# Design review: a minibinder against a cyanobacterial deaminase domain

Target, a CMP/dCMP-type deaminase domain-containing protein from Cyanophyceae: MSPNLKKEDLRNNAALIRELYLRKPVGRSNVAIAELYLDNNVAFCAGATSKGGSKSPLRTTPTPKSEGGQFQPSIDSRTNRLMDTDAEYKVLSEIAHILEMFYDLQVKGKLYLYTEFQPCESCNSVLRQFREKFPHIEIEVFWDYPYPP

Starting minibinder, 73 residues: DPYEELEREIRRVLRKFARTGDIQQFPSNVIAAIIRILGYGSFIFAFKVTKKEIELWVPVSPDLILEFTQPFN

The two are predicted to dock like this:
């Protein structure tokens, strides 16, 4: 599938997540959705928003790596907040958890990540950690809006 | 069974896609339909589409994964 068609499909499903969980037009909150295609023909779909509780399909804040979790979020240099509620952080942490549970670190595949806003410094760090942990998963990232507004 | 209604809805959707055989919009159409059904709560799900069937796995708790197999007819 061409990258433009994959981006469009992911954008449409992110808009669906926004409709179902946030019920607001694009503003300060973010939506992310990932599709992971493994070489054994199994695929995964996970989605999240930057909001907590029932406003995100992935509701809980992932445990940071320093406390036994998958990845270490960073502090946003602009807001001085720990970026542990980022939609990308939630999605990537959950996928990594599933991969460790059912596969190993050498699993091969392709990850497509769509996020409404360009990944910030913290999210790019989490993406780097994901690439280091799963070196045989290629990652393609799509977004529509610049970060910050 | 707290998941009985969810299972029925998922089976209905999978049967519809298996009957129509619309592989060109698959899996995006299947993904969208599953997201609408799961829009009540948390989701991650897994799927596999072969020539013969659709398989779907939906974790609903730490200890329970719902599994579906829908053959093409």
């Amino acid at each position: 599938m061409s990258p433009n068609l994959k981006k469009e499909d992911l954008r449409n499903n992110a808009a669906l997540i926004r409709e179902l969980y946030l019920r607001k037009p694009v503003g300060r909150s973010n939506v992310a959705i990932a599709e992971l295609y493994l070489d054994n023909n199994v695929a995964f779909c996970a989605g999240a928003t930057s909001k907590g509780g029932s406003k995100s399909p992935l509701r809980t804040t992932p445990t940071p790596k320093s406390e036994g979790g998958q990845f270490q979020p960073s502090i946003d240099s602009r807001t001085n907040r720990l970026m542990d509620t980022d939609a990308e952080y939630k999605v990537l942490s959950e996928i990594a958890h599933i991969l460790e549970m059912f596969y190993d670190l050498q699993v091969k595949g392709k990850l497509y990540l769509y996020t409404e806003f360009q990944p910030c410094e913290s999210c790019n760090s989490v993406l780097r950690q994901f690439r280091e942990k799963f070196p045989h998963i290629e990652i393609e990232v799509f977004w529509d809006y610049p970060y910050p507004p | 069974d707290p998941y009985e209604e969810l299972e029925r809805e998922i089976r209905r959707v999978l049967r519809k896609f298996a009957r129509t055989g619309d592989i060109q919009q698959f899996p995006s159409n299947v993904i969208a339909a599953i997201i609408r059904i799961l829009g009540y709560g948390s989701f991650i799900f897994a799927f596999k589409v072969t020539k013969k069937e659709i398989e779907l796995w939906v974790p609903v708790s730490p200890d329970l994964i719902l599994e579906f197999t829908q053959p093409f007819n």

The site centres on a target strand that includes Ala43 to Gly47, with helices and a loop around it. The binder's first strand pairs with it through backbone hydrogen bonds, from binder Phe45 to target Cys45 and from binder Phe47 to target Ala43. Binder Phe43 and Ile44 add nonpolar packing. The binder's second helix lies against target Asp9, Asn13 and Leu16, and the loop that follows it passes target Tyr21.

All structures and changes in binding described here are computed, and none has been confirmed by measurement. Each variant is made from, and compared with, the best design so far, called the reference.

1. G39E sends predicted binding sharply downward. Binder Gly39 sits in the loop between the second helix and the first strand, only brushing target Leu20 and Tyr21. With glutamate there, the binder has no reliable placement on the target. Glycine allows backbone angles that other residues resist, so the loop may need its flexibility, or may lack room for a charged side chain.

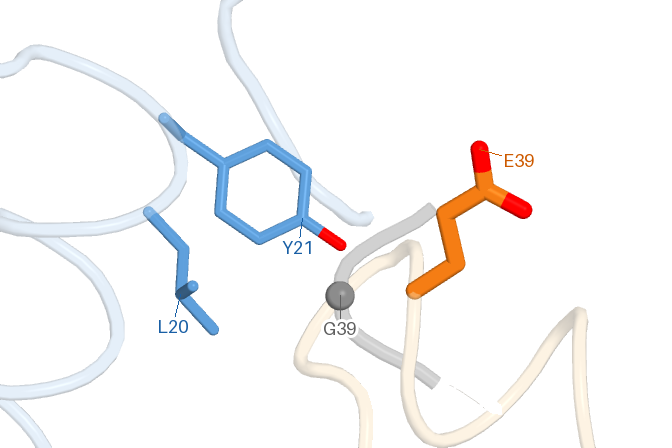
G39E beside target Leu20 and Tyr21, with the old side chain in gray, the new one in orange and target residues in blue. Only one of the repeated predictions is pictured each time, with dashes for its possible hydrogen bonds; a bond that most other predictions lack is treated as absent in the text.

2. F43K is predicted to be a severe impairment. Binder Phe43, on the first strand, rests against target Ile17, Ala46, Gly47 and Pro57, and shares a backbone hydrogen bond with that proline. The lysine variant yields no dependable complex. The patch is nonpolar, and a flexible, charged side chain is probably a poor substitute for the ring that covers it.

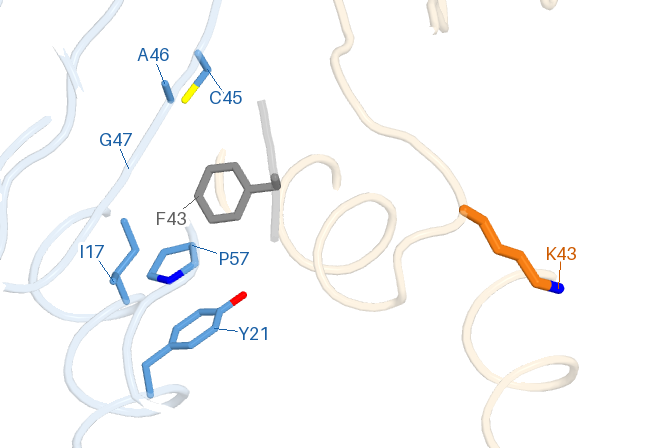
F43K overlaid on the reference pose, with target Ile17, Tyr21, Cys45, Ala46, Gly47 and Pro57.

3. Here F47Y raises predicted binding. Binder Phe47, further along the first strand, contacts target Tyr37 and Ala43. Tyrosine keeps the packing and backbone hydrogen bond at Ala43, while binder Gln25 takes over the contact with Tyr37, and binder Ile31 eases away from target Glu35. The added hydroxyl may suit a partly exposed position, but it has no evident hydrogen-bond partner, so the contacts do not fully explain the gain. This variant becomes the reference.

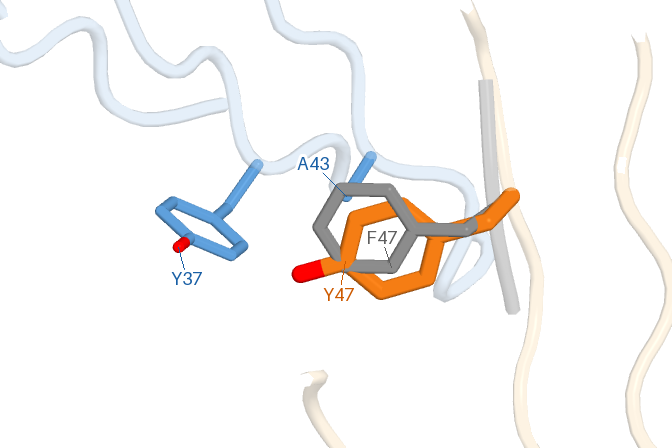
F47Y with target Tyr37 and Ala43.

4. S28L/G39M is, as modelled, a large regression from the reference. Binder Ser28, on the second helix, lies against target Asp9, and binder Gly39 grazes target Tyr21. The double mutant cannot be placed with confidence. Leucine brings nonpolar bulk next to a carboxylate, and methionine removes the loop glycine, as glutamate does in variant 1. Either mutation could be responsible.

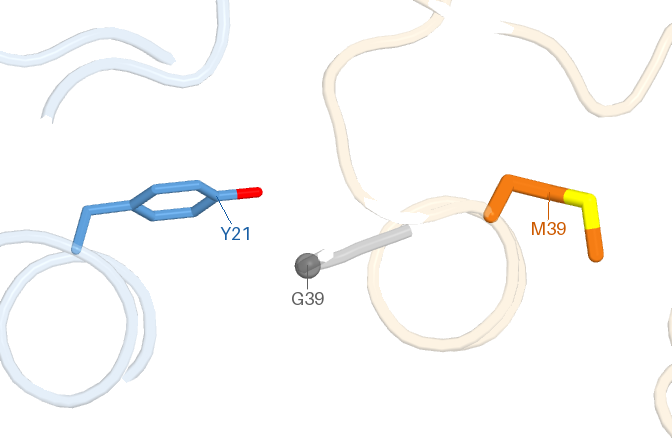
G39M overlaid on the reference pose, beside target Tyr21.

5. For G39E, now on the Tyr47 background, the predicted direction of binding is steeply downward. The faint contact between binder Gly39 and target Tyr21 again gives way to an uncertain pose. Every substitution tried here, charged or nonpolar, accompanies a large loss, which suggests a need for glycine's small size or backbone freedom.

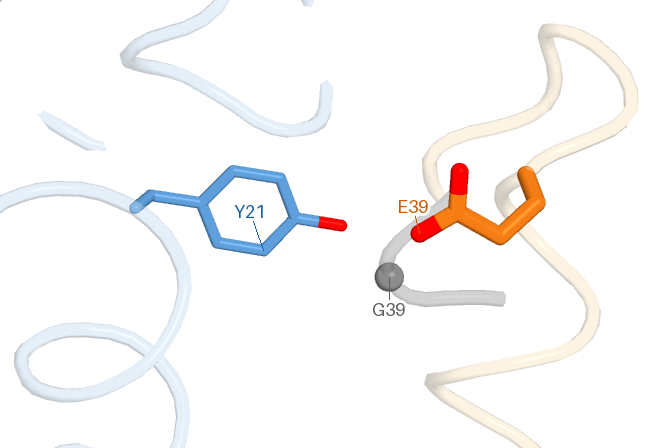
G39E overlaid on the reference pose, beside target Tyr21.

6. P59V is expected to impair binding greatly. Binder Pro59 belongs to the second strand and has no lasting contact with the target, yet the valine variant finds no convincing pose. The contacts do not explain this. Proline restricts the backbone and may help set the shape of the binder's own sheet.

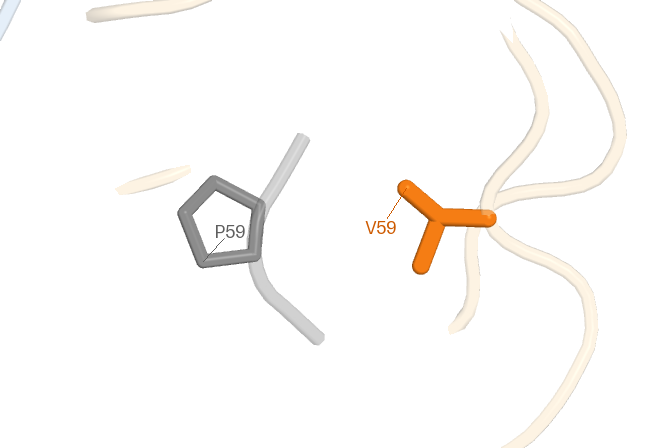
P59V overlaid on the reference pose, with no target residue close enough to draw.

7. Here I31M/Y47L lowers computed binding by a wide margin. On the second helix, binder Ile31 only skims target Asn13, Glu35 and Cys45, whereas methionine settles against Cys45. Binder Leu47 loses the tyrosine's packing and backbone hydrogen bond with target Ala43 and scarcely reaches target Asn41. Binder Gln25, Leu38 and Lys48 also lose their respective contacts with target Tyr37, Tyr21 and Val42. A new hydrogen bond from binder Ser28 to target Glu35 and new packing of binder Ile44 on target Phe44 do not compensate. Fraying of the strand pairing is a plausible cause, though neither mutation is tested alone.

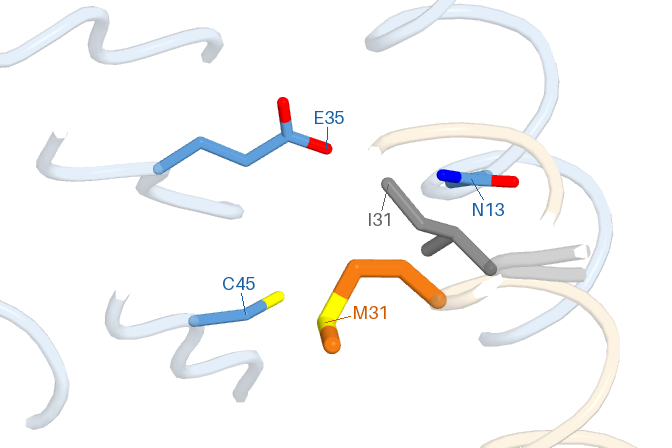
I31M with target Asn13, Glu35 and Cys45.

8. E53A falls far behind the reference in predicted binding. Binder Glu53, on the second strand, makes no consistent contact with the target, and the alanine variant has no trustworthy pose. No lost side-chain contact at the interface accounts for the result.

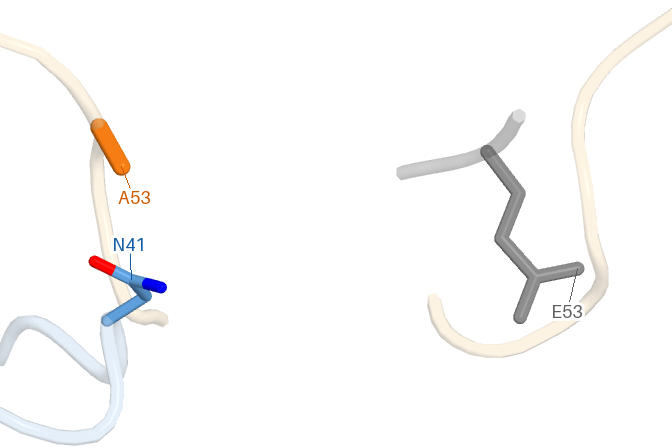
E53A overlaid on the reference pose, with target Asn41.

9. With S42L, modelled binding moves strongly downward. Binder Ser42 opens the first strand and, in the reference, lightly touches target Pro57 and Arg59. Leucine leaves the binder's position unresolved. A small polar residue may fit beside this target loop where a larger, branched one would crowd it.

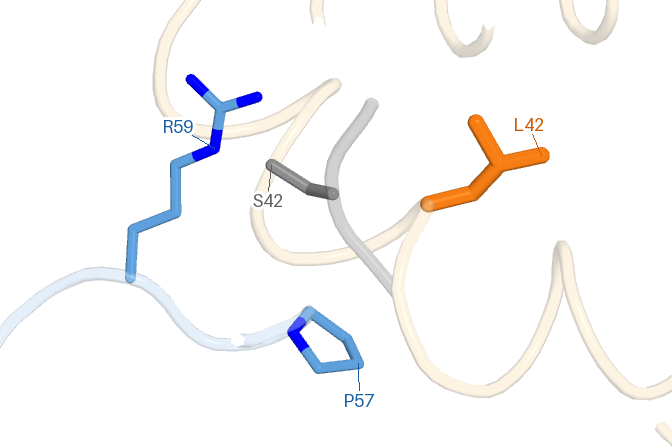
S42L with target Pro57 and Arg59.

10. A32F/F43A is a major predicted impairment. The binder takes a different pose, in which Phe32 on its second helix presses against target Asn13 and Leu16, residues that alanine hardly reaches. Binder Ala43 makes a backbone hydrogen bond with target Cys45 but gives up the ring's packing on target Ile17, Cys45, Ala46, Gly47 and Pro57. The mutations are not separated, but the result agrees with variant 2 in suggesting that this patch needs a large nonpolar side chain.

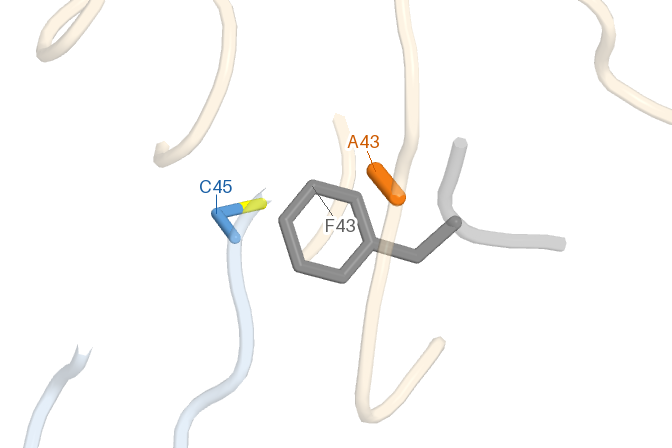
F43A with target Cys45, the earlier binder overlaid on the variant's pose.

11. Here Q25V/I44L lowers predicted binding. Valine at binder position 25, on the second helix, loses glutamine's contact with target Tyr37. On the first strand, Leu44 meets the same target residues as isoleucine: Ala46, Glu94 and Ile98. The hydrogen bond from the backbone of binder Leu38 to target Tyr21 also disappears. The cost could come from these lost contacts or from leucine's weaker preference for strands, and the pair leaves that open.

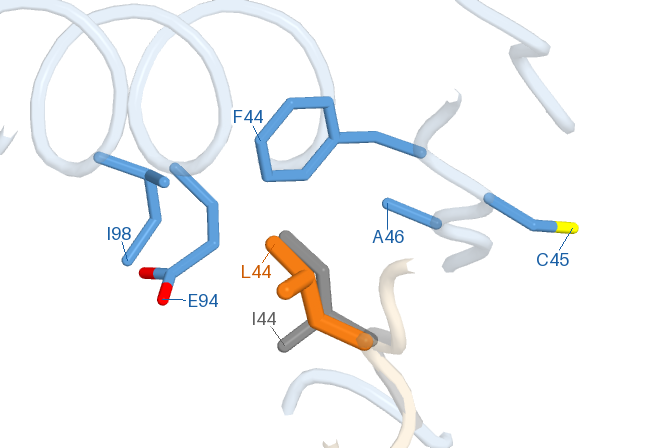
I44L with target Phe44, Cys45, Ala46, Glu94 and Ile98.

12. P71Y is computed to be a steep regression from the reference. Binder Pro71 lies in the third strand with no stable target contact, and the tyrosine variant gives no credible complex. As with binder Pro59, the interface offers no explanation, although an effect on the binder's fold is possible.

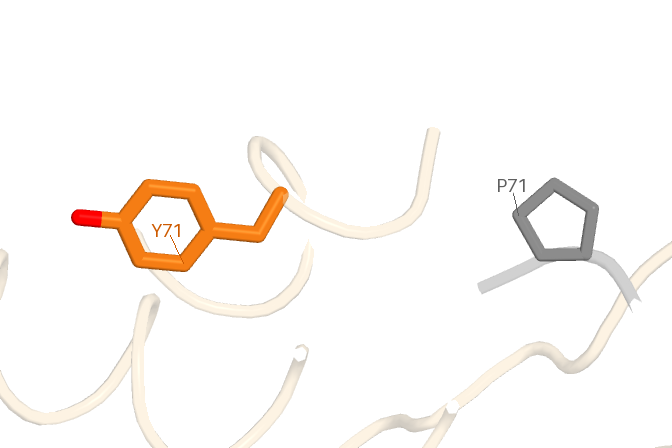
P71Y overlaid on the reference pose, with no target residue near enough to show.

13. S28D/L38S takes expected binding far downward. Both positions are on the binder's second helix, where Ser28 contacts target Asp9 and the Leu38 backbone hydrogen-bonds to target Tyr21. The variant has no well-defined pose. Aspartate may be repelled by Asp9. Serine could still make the backbone bond, but it favors helices less than leucine and removes nonpolar bulk. The share due to each is unknown.

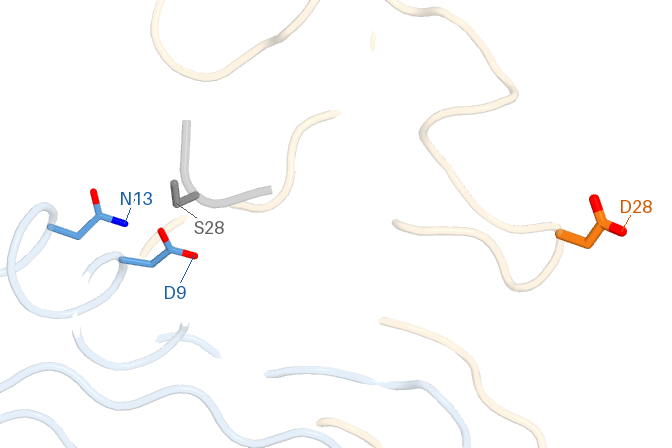
S28D overlaid on the reference pose, with target Asp9 and Asn13.

14. G41D/E53A is predicted to be a large improvement. Binder Gly41, in the loop before the first strand, has only glancing contact with target Tyr21 and Arg59. Aspartate nestles against target Tyr21, Thr49 and Ser54, and hydrogen-bonds to Thr49, Ser54 and the backbone of Lys55. Its own backbone also pairs with target Thr49 and Lys55. A short carboxylate is well suited to such a cluster of hydroxyl and amide donors. The pose shifts: binder Ser28 leaves target Asp9 to hydrogen-bond with target Asn13, and binder Ile31 gains packing on target Asn13 and Leu16, while binder Gln25 and Ile35 lose target Tyr37 and Asn13 respectively. Binder position 53 still has no steady contact. Because E53A alone fares much worse on the same reference in variant 8, the gain points to G41D, though it is never tried without Ala53. Both mutations join F47Y in the new reference.

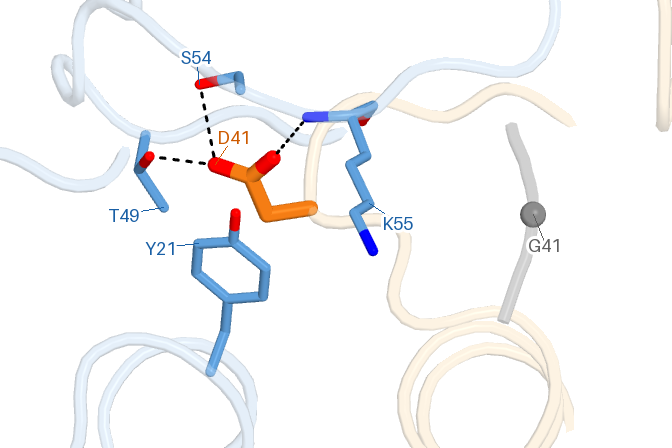
G41D with target Tyr21, Thr49, Ser54 and Lys55, the earlier binder overlaid on the variant's pose.

15. Here F45Y lowers modelled binding sharply. Binder Phe45 sits in the middle of the paired strand, packing against target Cys45 and sharing backbone hydrogen bonding with it. With tyrosine, no reliable pose emerges. The same substitution helps at binder position 47, so the ring at 45 may be more enclosed, with neither room nor a partner for a hydroxyl.

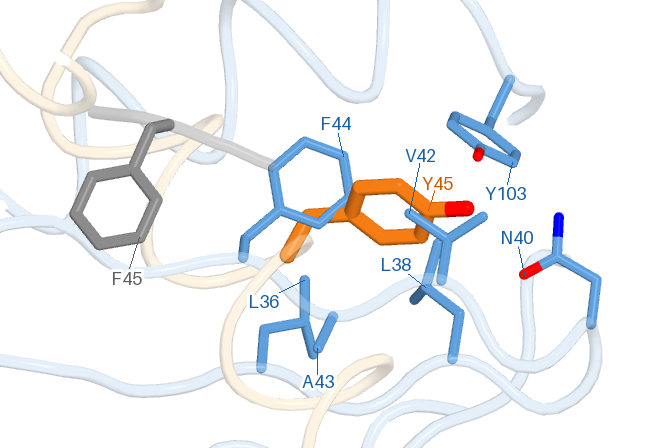
F45Y overlaid on the reference pose, with target Leu36, Leu38, Asn40, Val42, Ala43, Phe44 and Tyr103.

16. V60I is a large predicted regression from the reference. Binder Val60, on the second strand, only just reaches target Pro57, and the isoleucine variant cannot be positioned reliably. So slight a contact does not explain the loss, though the extra carbon might disturb tight packing nearby.

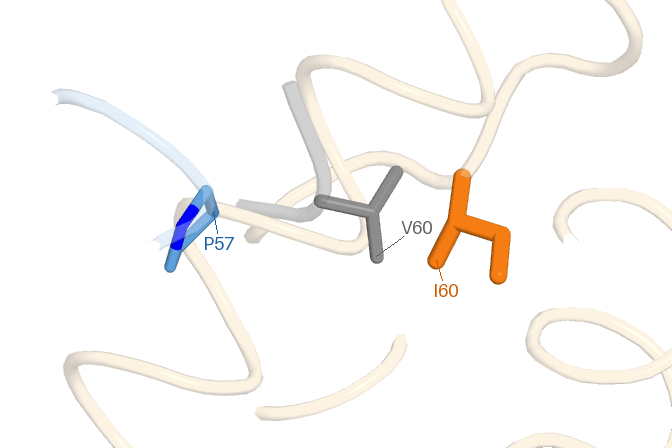
V60I overlaid on the reference pose, with target Pro57.

The best design overall is variant 14, which carries G41D/F47Y/E53A relative to the start. It is predicted to bind far better than the starting design, and its interface is modelled with confidence.

Final sequence: DPYEELEREIRRVLRKFARTGDIQQFPSNVIAAIIRILGYDSFIFAYKVTKKAIELWVPVSPDLILEFTQPFN

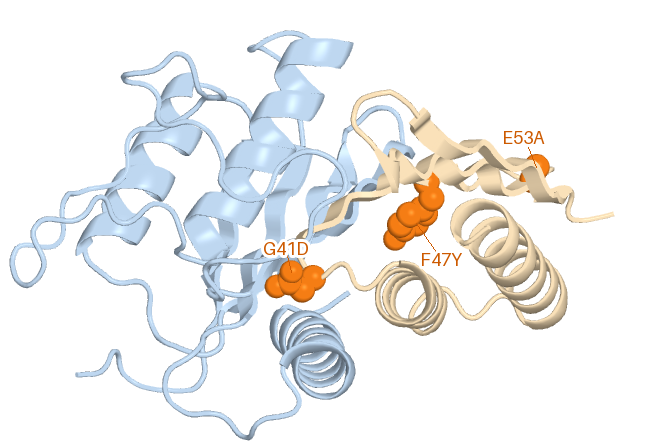
The whole final complex, with the target in pale blue, the binder in pale orange and the side chains that differ from the start as orange spheres.

The predictions favor a binder strand that pairs along target Ala43, Cys45 and Gly47, through the backbones of binder Tyr47, Phe45 and Phe43 respectively. At binder position 43 they favor a large nonpolar ring over target Ile17, Ala46 and Gly47. Phenylalanine is preferred to tyrosine at 45, and tyrosine to phenylalanine at 47. Binder Ile44 supplies branched nonpolar packing against target Phe44, Ala46, Glu94, Ile95 and Ile98.

In the binder's loop, the predictions favor aspartate at 41 to accept hydrogen bonds from target Thr49, Ser54 and the Lys55 backbone, with glycine at 39 and a small serine at the adjoining strand position 42. On the binder's second helix, Ser28 offers a hydrogen bond to target Asn13, while nonpolar Ile31 and Ile35 together cover target Leu16, Ile17, Leu20 and Tyr21.

The predictions disfavor replacing binder Gly39, adding bulk at 42, and putting a charge at 43 or a hydroxyl on the ring at 45. On the weaker evidence of paired mutations, they also disfavor alanine at 43, leucine at 47, and leucine or aspartate at 28. Binder Pro59, Val60 and Pro71 are best kept as well, since each substitution tried there carries a large predicted cost despite little or no contact with the target.